# Fitting a nanobody to a helix and the loop beyond it

A proline sits just past the end of a helix on our target, a putative enzyme of extracellular polysaccharide biosynthesis from Spirochaetaceae. That helix, its loop and a second helix form the site considered here.

The target: MIVHIVMWRLKPDLDDKQDALKHIIGALESLPGTVPQIRSFEVGAPNLSTSPAGFDVALYSRFDSLEDLDAYRVHPAHQKVAELIQSLVSERAVVDYQA

The starting binder, a 126-residue nanobody: QVQLVESGGGLVQAGGSLRLSCAVSGRISDLNPMGWFRQAPGKEREFVATIQAFLGITLYADSVKGRFTISRDTAKNMVFLQMNSLKIEDTALYYCAVSNSYSLRGAGLTERYNYWGQGTQVTVSS

Predicted structure:
């Protein structure tokens, strides 16, 4: 089982950060059911007062194998979502591990 | 608040065509699945077609594949159903619907749709 965790920080100069967040979260949430290799997929944004600063969006995802993770990465739907996200974010952090 | 208004229904002979329109007021995005459902007298509401414009994905019920085409004009906030080769069995009240769930899993289920129009009647005569 492969765990793929990604965090993003929005660009500081966006006109409407809440609209950008909704668009990113919605685009990510459209991938389950479209990309068959996704085993589990959870998207979140900060909604607690536990940390004053951090990233704006987090993805927790699971795949059966590295082959499935690679199939996800190259899937046309994922590439379209990644393109949208790249246009709206200034920072991306990734952790991949075997569980 | 999202409101949906269907139009374009009417009486048509079998083999004919109709184009249904659904105007959406309120804020929705190209990520929201939008669909058409229909309900014939004495039957449950059934799935016809859905579209998710962001990914460009369309889904159709088997009974309408090849005859009906769903499309969306995101600039005008409208969704359409082009209905060709109409059959008597297509007679129903046609509903437009919008889902807040961006996943296409289960997009044919009425429970996945949060906003519904009042419906427009399509009657196909022999």
């Amino acid at each position: 089982m492969i765990v793929h965790i990604v965090m993003w920080r929005l660009k500081p100069d966006l006109d409407d950060k809440q609209d950008a967040l909704k668009h990113i979260i919605g685009a990510l949430e459209s991938l389950p059911g479209t990309v068959p290799q996704i085993r589990s997929f959870e998207v979140g944004a900060p909604n607690l007062s536990t940390s004053p600063a951090g990233f704006d969006v987090a993805l927790y995802s699971r795949f059966d194998s590295l082959e499935d993770l690679d199939a996800y990465r190259v899937h046309p739907a994922h590439q379209k979502v990644a393109e949208l996200i790249q246009s709206l974010v200034s920072e991306r952090a990734v952790v991949d591990y075997q569980a | 608040q999202v409101q949906l208004v269907e139009s374009g229904g009417g009486l048509v002979q079998a083999g004919g065509s109709l184009r249904l329109s659904c105007a959406v007021s309120g804020r929705i995005s190209d990520l929201n699945p939008m669909g058409w459902f229909r309900q014939a007298p004495g039957k449950e509401r059934e799935f016809v077609a859905t579209i998710q414009a962001f990914l460009g994905i369309t889904l159709y019920a088997d009974s309408v594949k090849g005859r009906f085409t769903i499309s969306r004009d995101t600039a005008k906030n409208m969704v359409f159903l082009q209905m060709n080769s109409l059959k008597i069995e297509d007679t129903a009240l046609y509903y437009c619907a919008v889902s807040n769930s961006y996943s296409l899993r289960g997009a044919g289920l009425t429970e996945r749709y949060n906003y519904w129009g009042q419906g427009t009647q399509v009657t196909v005569s022999s």

Every structure and outcome below is computed, not measured in a lab. Numbering is sequential along each chain rather than following an antibody scheme, and all substitutions are in the binder.

## 1. R27->H

R27 lies in CDR1, and its contacts are unknown because the starting design has no reliable pose. The model says R27->H leaves binding about as it was. The histidine makes no lasting contact with the target, and the start remains the best design so far.

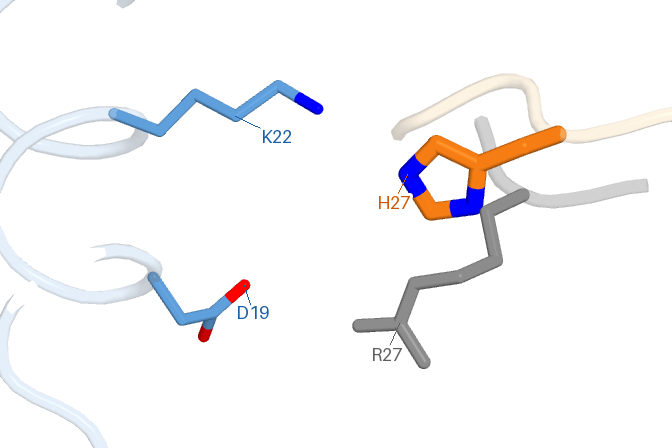
R27->H with the target's D19 and K22, showing the old side chain in gray, the new one in orange and target residues in blue. In every panel, a dashed line is a polar contact in that particular model; some don't hold up in repeat predictions, and the text doesn't count them.

## 2. F54->T

This mutant trades a CDR2 aromatic ring, its partners also unknown, for a small polar side chain. The predicted verdict is reduced binding. Neither version docks convincingly, so contacts cannot explain the loss.

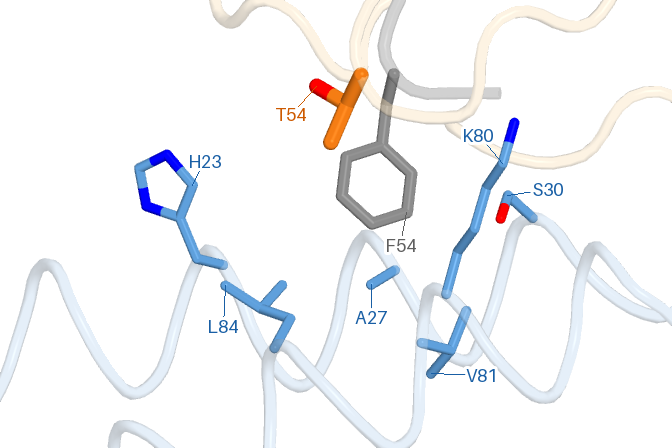
F54->T with the target's H23, A27, S30, K80, V81 and L84.

## 3. I57->V

Still working from the unplaced start, this substitution trims a methyl group from CDR2. Incorporating it is expected to boost affinity. A credible pose emerges, though V57 only grazes the target's T34, too little to explain the gain. This becomes the best design so far.

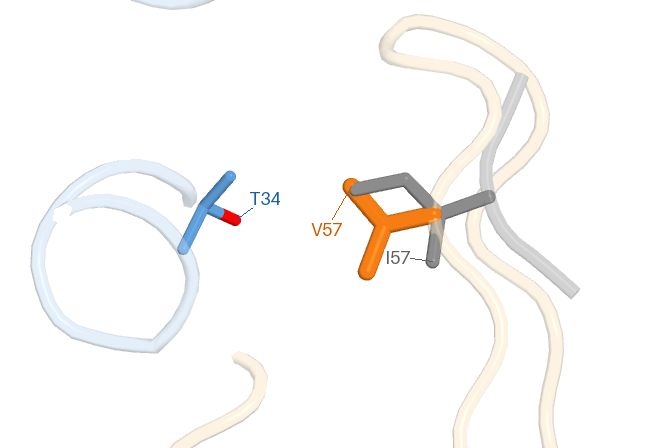
I57->V beside the target's T34.

## 4. F54->E + L55->Y

In CDR2, F54 rests against the target's A27, K80 and L84, with a backbone hydrogen bond to K80. Its neighbor L55 touches the target's S30, T34, A77 and K80.

In silico, the mutant's affinity declines steeply, and the pose becomes uncertain. A charge may be unwelcome on this largely nonpolar patch, or tyrosine may be too bulky; the pair cannot tell us which.

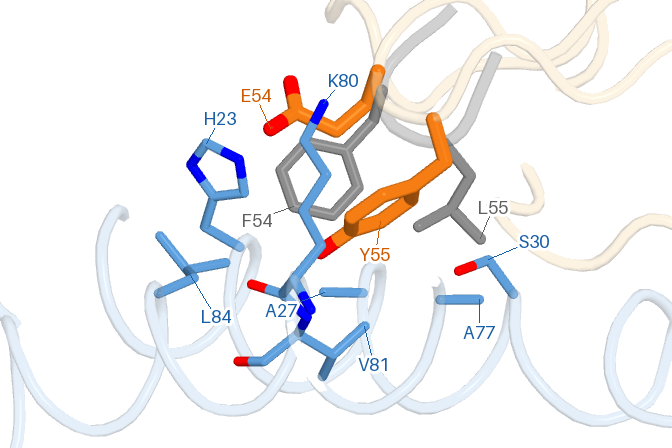
F54->E + L55->Y overlaid on the earlier pose, with the target's H23, A27, S30, A77, K80, V81 and L84.

## 5. L55->V

Here L55 alone changes, shortening the side chain that spans the target's S30, T34, A77 and K80. Predicted affinity falls, and the model can no longer place the binder reliably. Valine, which branches close to the backbone, may lack the shape to bridge the two helices.

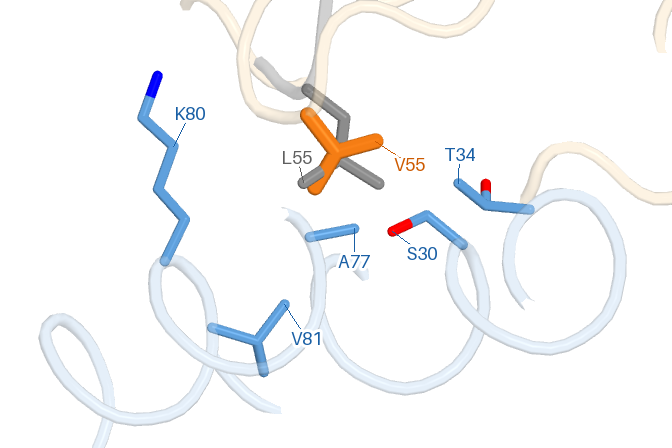
L55->V with the target's S30, T34, A77, K80 and V81.

## 6. L31->F + F54->Q

The binder's L31, in CDR1, lies on the target's H23, G26 and A27, while F54 covers A27, K80 and L84. Both are replaced, and the computed outcome is a large decline in binding. No dependable pose remains, and this mutant alone cannot assign blame.

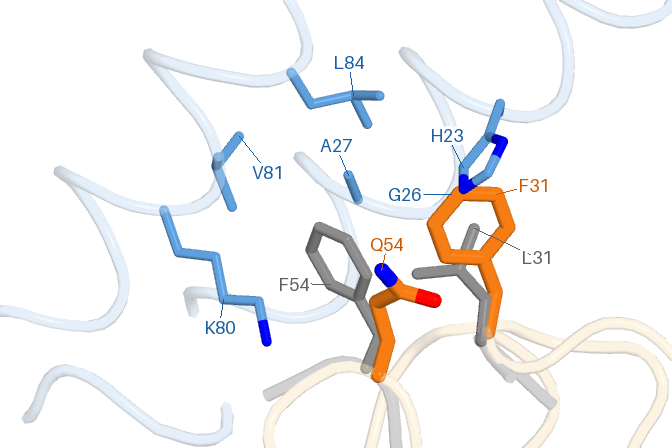
L31->F + F54->Q overlaid on the earlier pose, with the target's H23, G26, A27, K80, V81 and L84.

## 7. L31->F

Now the binder's L31 gives up its place on the target's H23, G26 and A27 to phenylalanine, with F54 retained. The model says this strengthens the interface, making it the best design so far.

The pose shifts, and F31 reaches from the target's H23 to L84, plausibly because a ring covers more surface. Binder Q52 gains a hydrogen bond to target S30, and L55 and V57 pick up the target's V81 and G33. Contacts with the target's A77, G26 and P32 slip away. The result points to F54->Q as the likely problem in the previous mutant.

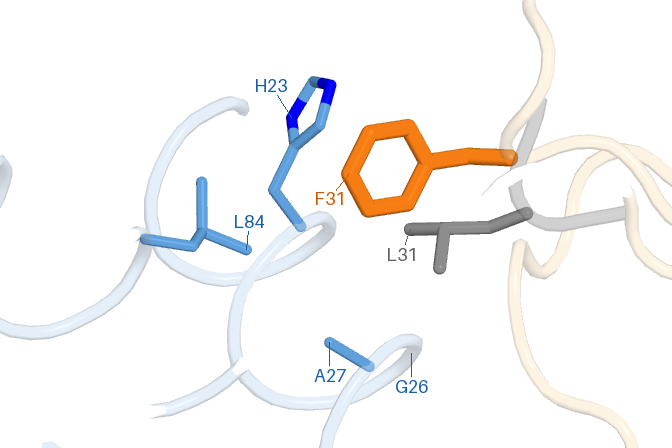
L31->F with the target's H23, G26, A27 and L84.

## 8. Y102->F

Y102, in CDR3, leans on the target's K22 and H23. The predicted verdict on removing its hydroxyl is essentially unchanged binding. F102 keeps those partners and L55 regains the target's A77, so the hydroxyl seems dispensable in this pose. Tyrosine stays.

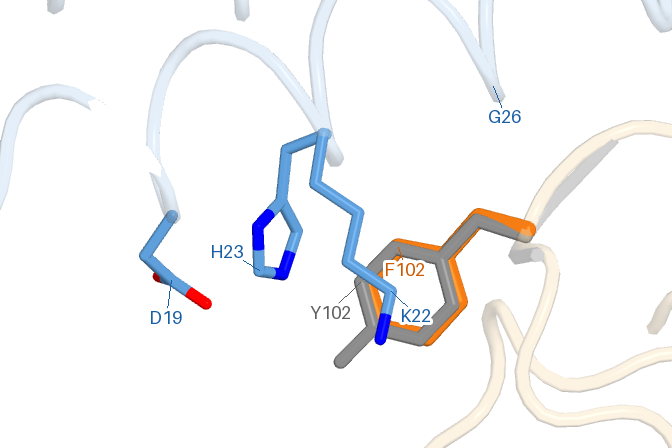
Y102->F with the target's D19, K22, H23 and G26.

## 9. Y102->R

The same ring on the target's K22 and H23 now becomes a flexible, positive side chain. Incorporating Y102->R is expected to reduce affinity sharply.

R102 moves to the target's G26 and E29, forming a salt bridge with the latter. The binder shifts, losing its contacts with target L84 through F31, S30 through Q52 and V81 through L55. Neither the salt bridge nor fresh packing elsewhere appears to make up for the missing ring.

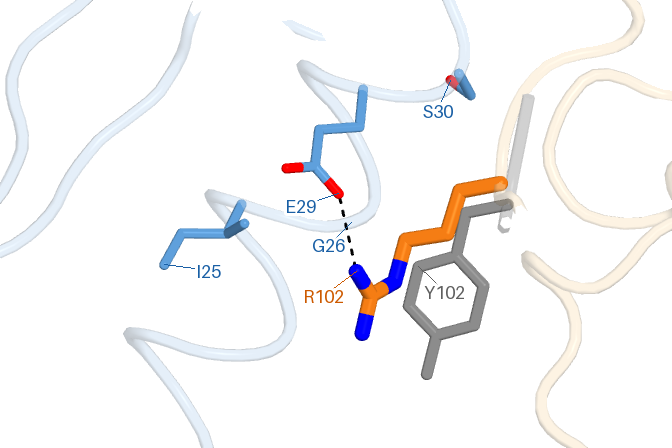
Y102->R with the target's I25, G26, E29 and S30, the old binder overlaid on the new pose.

## 10. S103->R + R105->E

Both CDR3 residues engage the target's E29, S103 by a hydrogen bond and R105 by a salt bridge. In silico, this mutant's affinity declines relative to the best design so far.

R103 takes over the salt bridge and hydrogen-bonds to the backbone of the target's F41, while E105 settles on P32. The pose shifts much as in the previous mutant. Placing a negative charge near the target's E29 may hurt, but neither substitution is isolated.

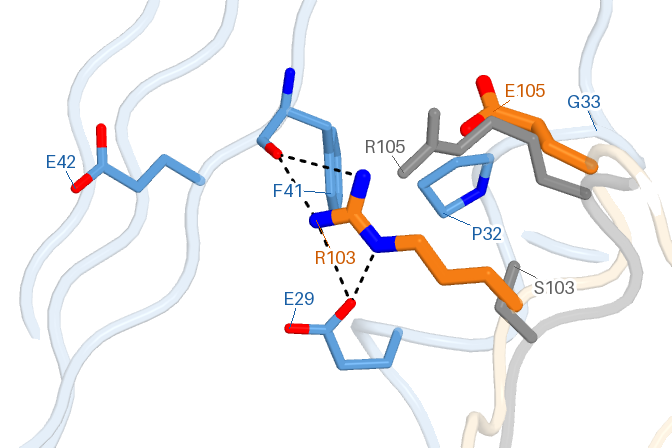
S103->R + R105->E with the target's E29, P32, G33, F41 and E42, the old binder overlaid on the new pose.

## 11. L55->I

L55 currently touches the target's S30, K80 and V81. With its isomer isoleucine, modelled affinity falls a long way.

I55 sits on the target's S30, T34 and A77 instead. As the binder moves, F54 loses its packing on target K80, F31 leaves L84, and Q52 lets go of S30. Isoleucine and valine both branch at the beta carbon, suggesting that leucine's shape matters beyond its hydrophobicity.

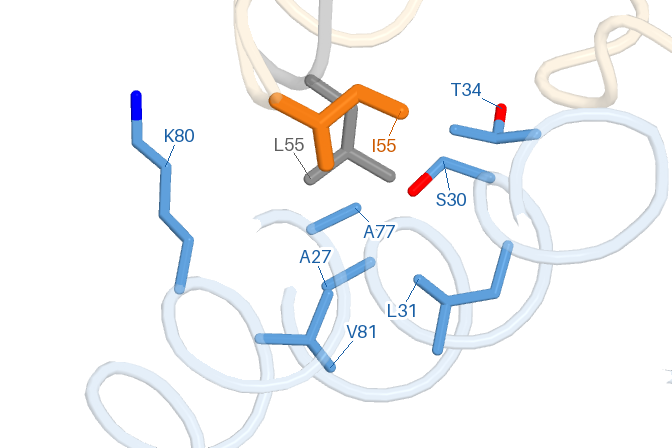
L55->I with the target's A27, S30, L31, T34, A77, K80 and V81.

## 12. Q52->H

Q52, in CDR2, hydrogen-bonds to the target's S30. It becomes histidine, and the computed outcome for binding is an improvement, giving a new best design so far.

H52 keeps the bond and also presses against that serine, so a compact polar ring may do both jobs. The pose shifts: F31 trades the target's L84 for G26 and A27, F54 takes over V81 from L55, and V57 leaves G33. Similar F31 movements accompanied losses earlier, so that movement alone says little.

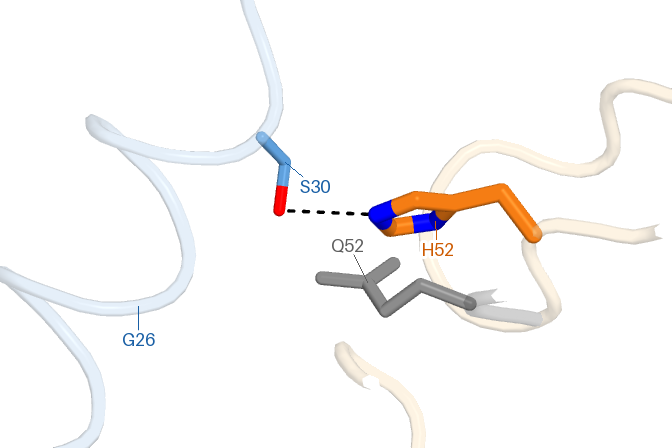
Q52->H with the target's G26 and S30.

## 13. Y102->A

In the current pose, Y102 lies over the target's G26 and E29. The model says cutting it to alanine weakens the interface. A102 touches the target's E29 and S30 but leaves G26. Glycine exposes a flat stretch of helix that a ring probably covers better, consistent with phenylalanine being the only tolerated replacement.

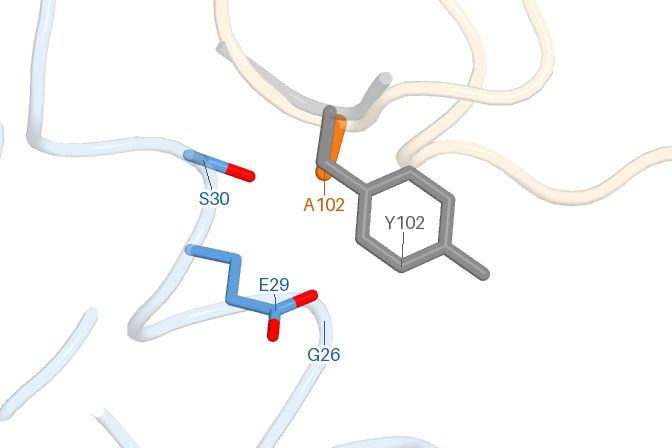
Y102->A with the target's G26, E29 and S30.

## 14. F31->W + F54->L

F31 covers the target's H23, G26 and A27, and F54 covers A27, K80, V81 and L84. The predicted verdict on enlarging one and shrinking the other is greatly reduced binding, with no trustworthy pose. Tryptophan may crowd the helix, or leucine may underfill its patch; either could be responsible.

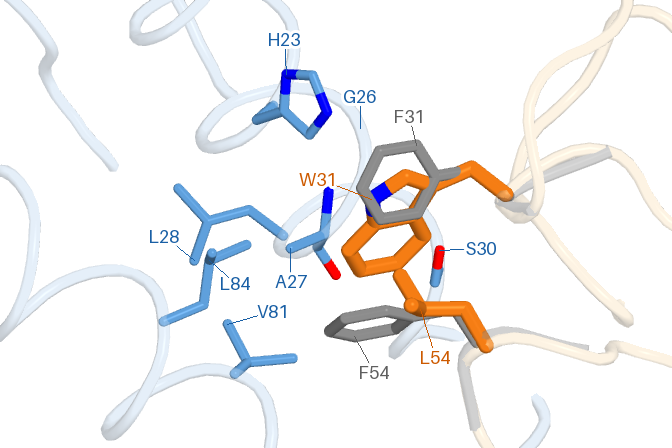
F31->W + F54->L overlaid on the earlier pose, with the target's H23, G26, A27, L28, S30, V81 and L84.

## 15. S101->R + S103->D

In CDR3, S101 has no persistent target contact, while S103 now hydrogen-bonds to the backbone of the target's P32. Incorporating both substitutions is expected to raise affinity, and both are carried forward.

R101 also stays clear of the target. D103 rests on target P32 and forms a backbone-to-backbone hydrogen bond with E29, while R105 gains G33. The loop may simply be better seated, though the credit belongs to the pair.

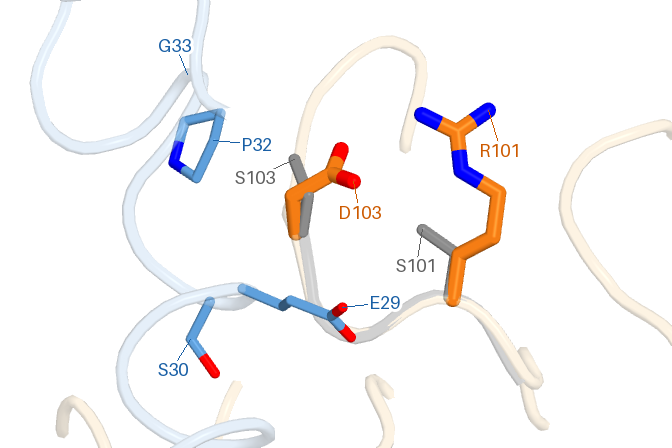
S101->R + S103->D with the target's E29, S30, P32 and G33.

## 16. R105->A

R105, in CDR3, lies along the target's P32 and G33. In silico, the alanine mutant's affinity drops far below that of the best design so far. A105 merely brushes target G33. Arginine has no salt bridge in this pose, so its long side chain probably earns its place through packing.

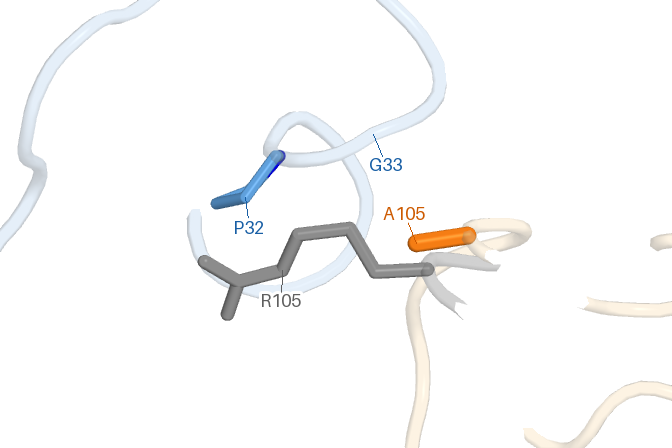
R105->A with the target's P32 and G33.

## What this target wants

The best design overall is mutant 15, carrying L31->F + Q52->H + I57->V + S101->R + S103->D. It has a confidently modelled interface and is predicted to bind far better than the start.

Its sequence: QVQLVESGGGLVQAGGSLRLSCAVSGRISDFNPMGWFRQAPGKEREFVATIHAFLGVTLYADSVKGRFTISRDTAKNMVFLQMNSLKIEDTALYYCAVSNRYDLRGAGLTERYNYWGQGTQVTVSS

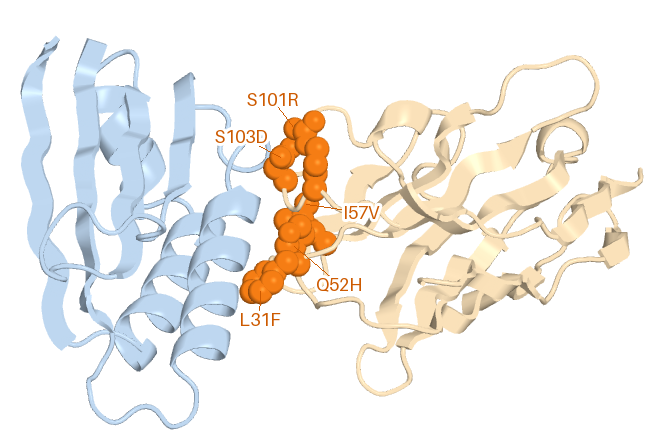
The final complex, with the target in pale blue, the binder in pale orange and side chains that differ from the start as orange spheres.

The predictions favor aromatic rings on the target's helices: binder F31 over H23, G26 and A27, binder F54 across A27, K80, V81 and L84, and tyrosine or perhaps phenylalanine at binder position 102, over G26 and E29. In CDR2 they also favor leucine at 55 against the target's S30, T34 and A77, histidine at 52 to bond with and pack on S30, and valine over isoleucine at 57. At the target's P32 loop, they favor a long side chain at binder position 105, with D103 and R101 supported only as a pair.

They argue against beta-branched residues at binder position 55, alanine at 102 or 105, and replacing F54, although only threonine was tried there alone. Chasing a salt bridge to the target's E29 also looks unpromising: both mutants that made a new one lost predicted affinity.